An antibody Fv against a DUF4357 domain-containing protein from Eubacteriales

The site on this DUF4357 domain-containing protein posed a problem of mixed chemistry. Its strands offered aromatic and aliphatic side chains among basic ones, and its loops carried both acids and lysines. An antibody had to cover the nonpolar surface without burying an unpaired charge. All structures and binding changes described here were computed predictions, and none was observed experimentally.

Target sequence: MDFYMKSAKNNYLARLTYTEGQFVLKKGSTVSQNVSNHFKSYKTVIKRREEAGIKDDELTLKKDIVFNSSSVAGEFVCGSSCNGPSSWKTESGITLKEWMQSL

Starting Fv, heavy (VH) and light (VL) chains: VH: EVQLLESGGGLVQPGGSLRLSCAASGIEYDPFPRQYWVRQAPGKGLEWIGSIIPALGGLTYYADSAKGRFTISRDNSKNTLYLQMNSLRAEDTAVYYCARILDDDILFLELWGQGTLVTVSS VL: DIQMTQSPSSLSASVGDRVTITCQASESISTNRLAWYQQKPGKAPKLLIYRASTLQSGVPSRFSGSGSGTDFTLTISSLQPEDFATYYCQQRTAGLNQKLTFGGGTKVEIK

The two are predicted to dock like this:
């Protein structure tokens, strides 16, 4: 099942695939330019972006990245604190939280 | 085999309207990859017109030459991209291509349609 | 907006010649965002080189790309009859919008 986050203001658009308890952030996803230093995981987000090849103004994933949490995936994308279950939405606009409750 | 096929080109008078279509075949609808319109006036170079990302109601971007006159949209059930062109001018005479990214690791236009000719004649 | 200036606009060459085409960006760009296309008369463009220097699958090794910053080069080491075409450089912007800008093109003709 595919979920999306976007922000025209903060210039990101990402696709997250849920499969068997794992969240896969898909290649071609675009992440925010800046990473806020106002949340606890900001150093980890910077490090993971560097490991993924997002070191400069190249803001697009070249490879899929696996996350165990939709909130951690969301923080990677938006560069700030993120409530994954409420932020990730299907193409039709159903939140990840709502979708998971319907299983 | 993945293919893009443009249609809807033809002769139109200045001030008129035309809708171009780009049907994708051999690939299922995917709301994520960017899709593009690029045109080429006779004997001239390539010009980006605009693009769409279909996800979450769609995000569209336009070149200055197209803003306010052209609208990019999709029919997702038909896996078809559209370019609605209004207030056409002689300088809009061109072959119109649809194109798309196939490999998001590459992020360049790997797949192109054959093009459709639009002639705006006064 | 970033502008791409190609030179020359046209050239005449013989089979076997080494051909060099240049592209200049109005400001420094990442090599990741620069590509070259080939277009033959009556056909759609074909991607040749992406990320400034990486050959697309199926493109002959006589084609090569180089450059960085504002200056980029496409080279054909030994021109073949099927290489007579128009060549375009193209950049894309970073971020979400990923605007495309093409150079004016370089027509390679038989001398």

Residues were numbered sequentially along each chain, without an antibody numbering scheme. Each round was made on the best design so far, called the working design, and compared with it.

Round 1 tested heavy Asp104Val in CDR-H3, where the aspartate lay against target Lys27 and Gly28. Predicted target engagement was comparable to that of the working design, which stayed unchanged. Valine retained only the Gly28 contact. Heavy Asp103 lost its salt bridge to target Lys27 and heavy Pro31 left target Glu91, while light Arg92 was no longer near the like charge of target Lys62. Losses and relief may have cancelled out.

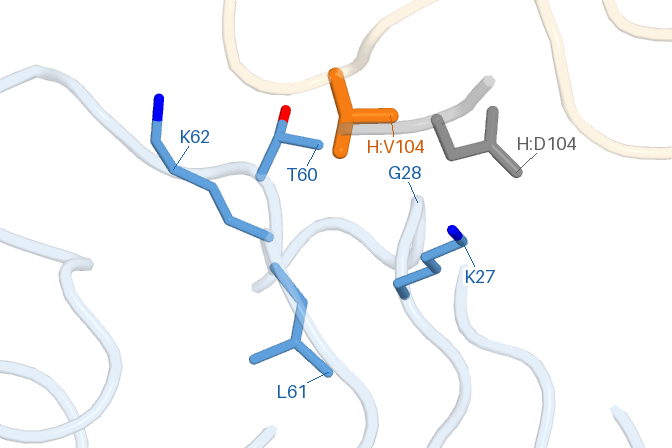
Heavy Asp104Val, with the old side chain in gray, the new one in orange and target residues, including Lys27, Gly28 and Lys62, in blue. Each close-up shows one of several predicted models, with close polar atoms joined by dashes; the text follows the consensus of the predictions, so the two can differ.

Round 2 evaluated heavy Tyr29Glu + light Gly95Pro. The CDR-H1 tyrosine hydrogen-bonded to target Glu91, and the CDR-L3 glycine grazed target Thr30 and Leu59. This variant was predicted to bind far more weakly and was dropped. It could not be placed reliably on the target. Glutamate might have repelled Glu91, or proline might have forbidden a backbone shape open to glycine, but the two effects were not separated.

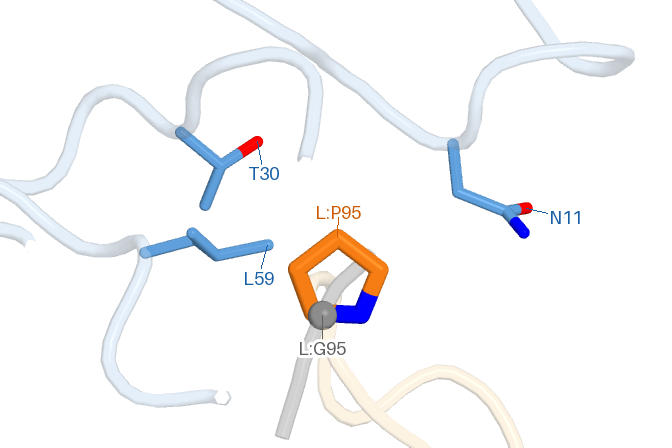
Light Gly95Pro near target Asn11, Thr30 and Leu59.

Round 3 introduced light Leu96Pro in CDR-L3, replacing a leucine that rested on target Asn11, Tyr12 and Leu13. The variant was expected to bind less avidly than the working design and was not kept. Its binding geometry was uncertain, so contacts could not explain the result. Proline's shorter reach and restricted backbone may have suited the loop poorly in this sequence.

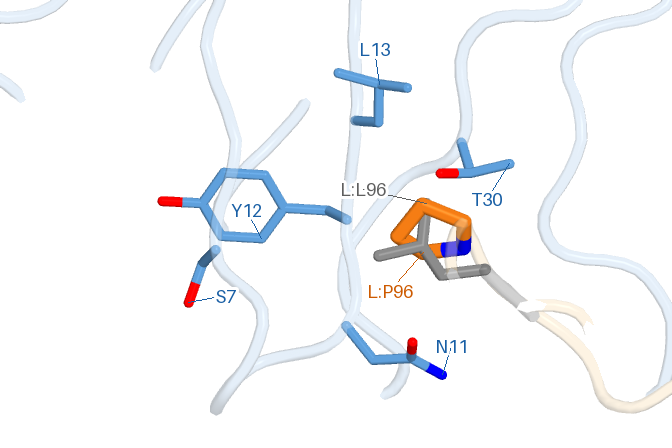
Light Leu96Pro beside target Asn11, Tyr12 and Leu13.

Round 4 combined heavy Leu59Ser + light Gln98Asn. The CDR-H2 leucine leaned on target Lys6, and the CDR-L3 glutamine hydrogen-bonded to target Thr60. Modelled recognition was far poorer, and the pair was discarded. No dependable complex emerged. Serine would have offered little nonpolar surface to the lysine's hydrocarbon stem, and asparagine might have fallen short of the threonine, though neither was tested alone.

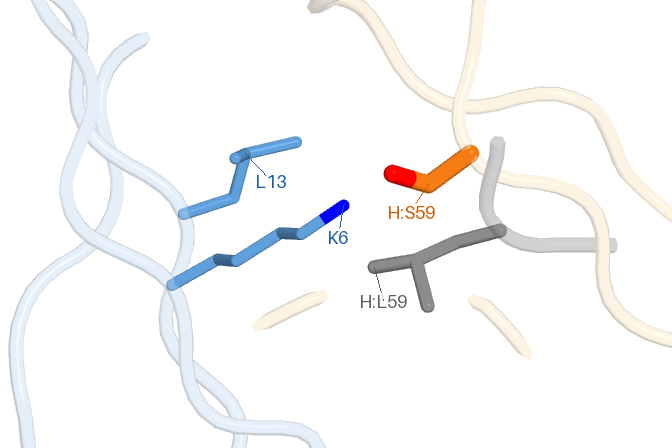
Heavy Leu59Ser beside target Lys6 and Leu13.

Round 5 tested light Arg33His + Thr93Asp. The CDR-L1 arginine formed a salt bridge with target Asp57, whereas the CDR-L3 threonine had no consistent contact. The result was predicted to be a better binder and became the working design. Histidine lay against Asp57 and hydrogen-bonded to its backbone, and light Ser30 also bonded to Asp57. Light Asp93 made no lasting contact. Heavy Asp105 took over the Lys27 salt bridge from Asp103, heavy Asp104 gained a backbone hydrogen bond to target Lys62, and light Arg92 was no longer close to that lysine. A closer polar fit around Asp57 plausibly helped, although neither mutation could be credited alone.

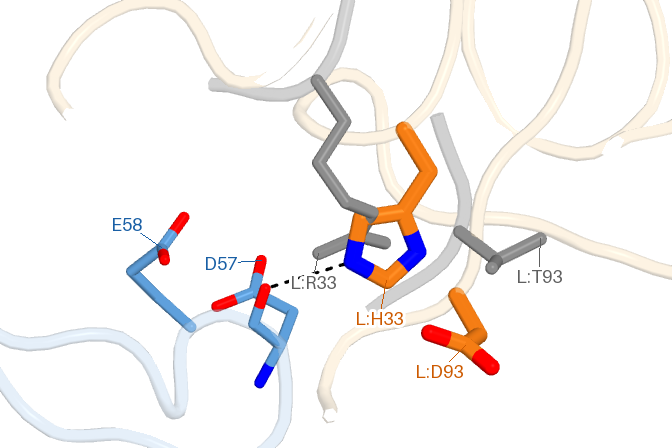
Light Arg33His + Thr93Asp with target Asp57 and Glu58.

Round 6 applied light Leu96Pro to this new background, in which the leucine touched target Thr30 as well as Asn11, Tyr12 and Leu13. Computed engagement was greatly reduced, and leucine stayed. Again no trustworthy structure resulted, which suggested only that the loop, as it then stood, accommodated proline badly.

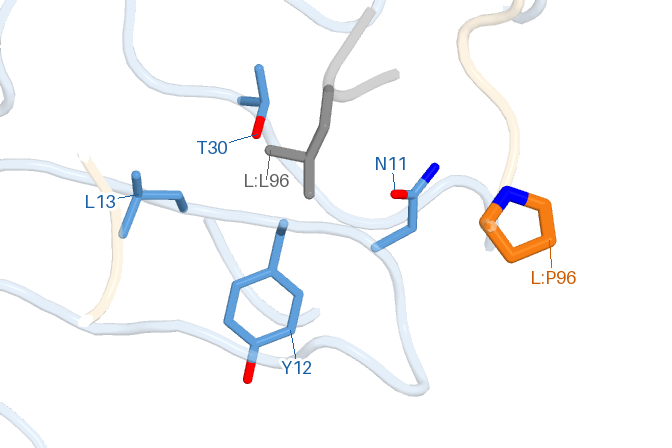
Light Leu96Pro, overlaid on the earlier design's pose, with target Asn11, Tyr12, Leu13 and Thr30.

Round 7 evaluated light Asn97Gly, at a CDR-L3 position with no persistent target contact. The variant was predicted to bind far more weakly and was set aside. Its placement was unresolved, and no lost side-chain contact accounted for the drop. Glycine may have loosened a loop whose other residues had to meet the target.

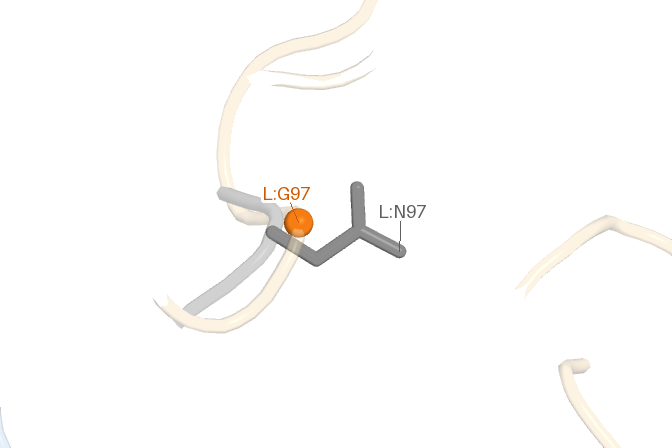
Light Asn97Gly, overlaid on the earlier design's pose, with no target residue close enough to be drawn.

Round 8 introduced heavy Leu56Gly + Leu59Pro in CDR-H2. Leu56 covered target Tyr4, Met5, Lys6 and Glu91 and made a backbone hydrogen bond to Lys6, which Leu59 also touched. The variant was expected to bind far less avidly and was rejected. It had no well-defined position on the target. Removing both leucines probably stripped cover from the strand, and either glycine or proline could have disturbed the loop's backbone.

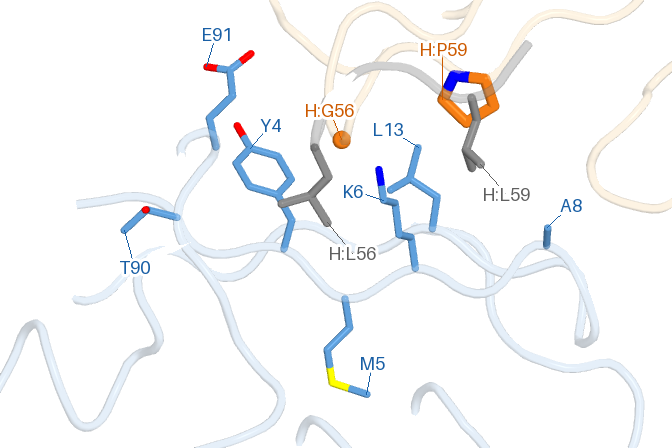
Heavy Leu56Gly + Leu59Pro among target residues including Tyr4, Met5, Lys6 and Glu91.

Round 9 paired heavy Asp104Val + light Leu96Pro. The aspartate touched target Lys27 and Gly28 and bonded through its backbone to Lys62, while the leucine met target Asn11, Tyr12, Leu13 and Thr30. Predicted recognition was poorer, so the working design stood. Valine preserved the aspartate's contacts, but proline no longer reached Leu13. Heavy Asp105 lost its Lys27 salt bridge, and light Ala94 lost both its contact with target Asp57 and its backbone hydrogen bond to target Leu59. The disturbance may therefore have spread along CDR-L3.

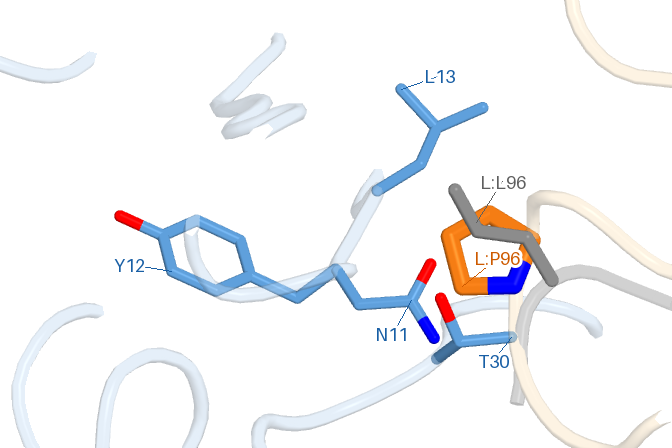
Light Leu96Pro, from the double mutant, with target Asn11, Tyr12, Leu13 and Thr30.

Round 10 tested heavy Phe32Leu + Asp105Thr. The CDR-H1 phenylalanine spanned target Tyr4, Leu13, Ala14, Arg15, Gly28 and Ser29, and the CDR-H3 aspartate paired with target Lys27. The model rated this a poorer binder, and it was not kept. Leucine reached only Leu13, Arg15 and Gly28, while threonine gave up the salt bridge and merely brushed target Lys62. Either leucine's fit or the change in CDR-H3 could have been responsible.

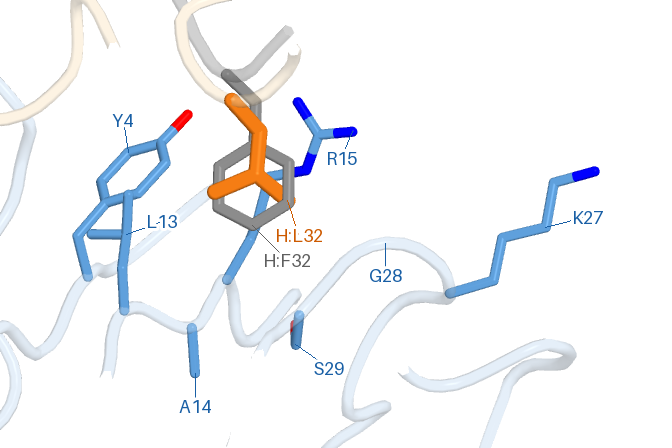
Heavy Phe32Leu with target residues including Tyr4, Leu13, Arg15 and Gly28.

Round 11 returned to heavy Asp104Val alone, with the aspartate still against target Lys27 and Gly28 and its backbone bonded to Lys62. Predicted engagement improved, and valine entered the working design. It kept the Gly28 contact and the backbone bond. Heavy Asp105 lost its salt bridge and heavy Phe32 left target Tyr4, but light Arg51 was no longer near the like charge of Lys62. Valine may have been cheaper to bury than aspartate, a benefit realized only in this background, given the tie in round 1. The result also pointed to proline as the liability in round 9.

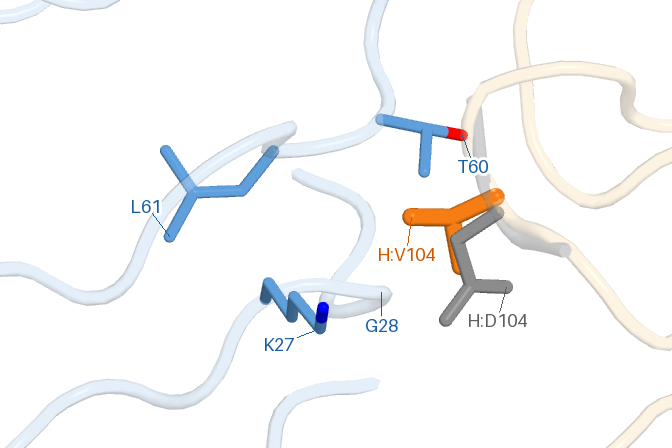
Heavy Asp104Val near target Lys27, Gly28, Thr60 and Leu61.

Round 12 evaluated light Asn97Gly on the updated design, where the asparagine still had no regular target contact. The variant was predicted to bind more weakly, and asparagine was retained. Glycine made no steady contact either, but light Ala94 lost its packing against target Asp57 and Leu59 and its backbone bond to Leu59. This supported the inference that position 97 helped hold CDR-L3 in shape.

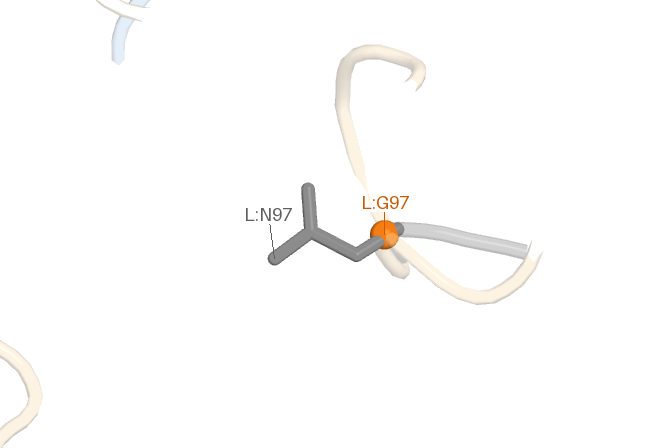
Light Asn97Gly, with no target residue near enough to be shown.

Round 13 introduced light Gln98Leu + Lys99Arg in CDR-L3. Neither original residue consistently touched the target at this stage. The variant was expected to bind more avidly and became the working design. The new side chains also lacked stable target contacts, so the interface did not explain the gain. An effect on loop shape was possible.

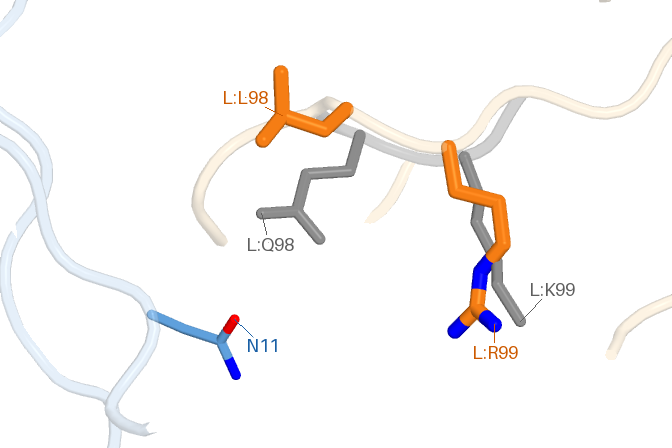
Light Gln98Leu + Lys99Arg with target Asn11.

Round 14 combined heavy Phe32Ile + Pro33Ser in CDR-H1. In the working design's model the phenylalanine touched target Tyr4, Leu13, Ala14, Arg15, Gly28 and Ser29, while the proline had no steady partner. Predicted recognition improved, and both mutations were carried forward. Isoleucine met Tyr4, Leu13, Arg15 and Gly28, and serine made no lasting contact. Heavy Ala55 gained contact with target Leu13 and light Gly95 a backbone bond to target Thr60, while heavy Val104 lost its bond to Lys62. Unlike leucine in round 10, isoleucine reached Tyr4. Its branching or serine's greater freedom may have seated the loop better, but the pair was not separated.

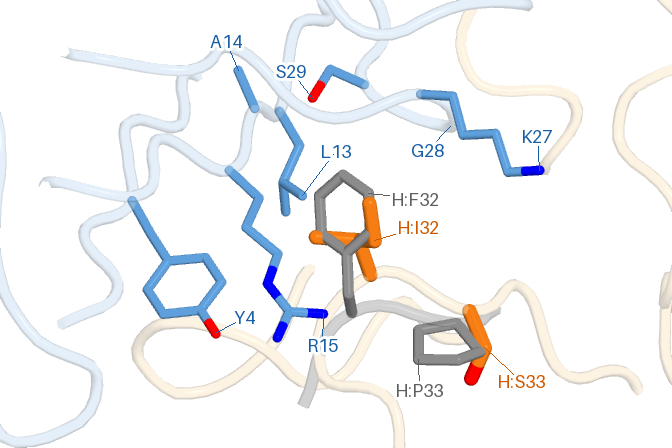
Heavy Phe32Ile + Pro33Ser with target residues including Tyr4, Leu13, Arg15 and Gly28.

Round 15 tested light Leu96Pro where the leucine now touched target Asn11, Tyr12 and Thr30. The variant was predicted to be a better binder and was adopted. Proline kept Asn11 and Thr30. Light Asn97 bonded to target Thr60 in place of light Gly95, and heavy Val104 regained its backbone bond to Lys62. In every earlier proline trial at this position, the replaced leucine had touched target Leu13. Here it did not, and heavy Ala55 had joined the cover on Leu13, so proline may have been able to stiffen the loop at little cost.

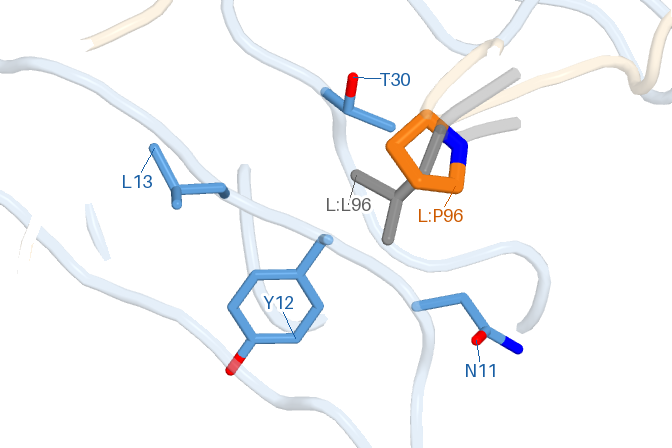
Light Leu96Pro with target Asn11, Tyr12, Leu13 and Thr30.

The best design overall carried heavy Phe32Ile + Pro33Ser + Asp104Val and light Arg33His + Thr93Asp + Leu96Pro + Gln98Leu + Lys99Arg. It was predicted to bind far better than the starting Fv, with a confidently modelled interface.

Final sequence: VH: EVQLLESGGGLVQPGGSLRLSCAASGIEYDPISRQYWVRQAPGKGLEWIGSIIPALGGLTYYADSAKGRFTISRDNSKNTLYLQMNSLRAEDTAVYYCARILDVDILFLELWGQGTLVTVSS VL: DIQMTQSPSSLSASVGDRVTITCQASESISTNHLAWYQQKPGKAPKLLIYRASTLQSGVPSRFSGSGSGTDFTLTISSLQPEDFATYYCQQRDAGPNLRLTFGGGTKVEIK

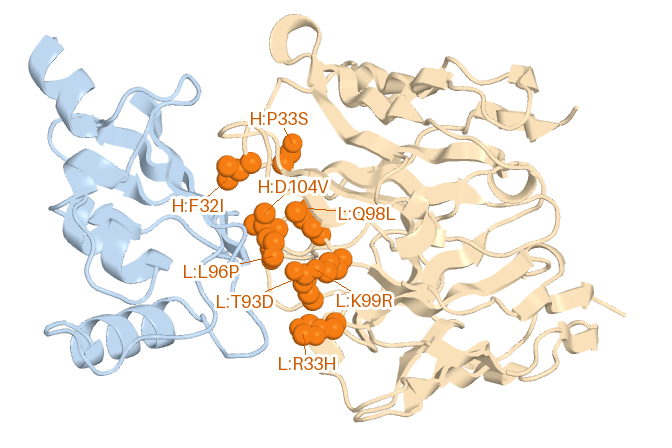
The final complex, with the target in pale blue, the binder in pale orange and side chains that differ from the start as orange spheres.

The predictions favored nonpolar cover over target Tyr4, Lys6 and Leu13, supplied by heavy Pro31, Ile32, Ile53, Ala55, Leu56 and Leu59, with backbone bonds from CDR-H2 to Lys6. Polar partners surrounded this patch: heavy Tyr29 for target Glu91, heavy Asp30 for Arg15, heavy Arg34 for Gly28, Thr30 and Thr60, and heavy Tyr61 for Asn11. Target Asp57 was well served by the hydrogen-bonding side chains of light Ser30, Asn32 and His33. Valine suited heavy 104, and a salt bridge to target Lys27 was dispensable. CDR-L3 appeared to need a shape that held light Ala94 against target Leu59, with asparagine at light 97.

The predictions argued against glycine at light 97 and, from paired mutations only, against giving up the CDR-H2 leucines or combining an acid at heavy 29 with proline at light 95. They favored proline at light 96 only after other mutations were in place and that position no longer helped cover target Leu13.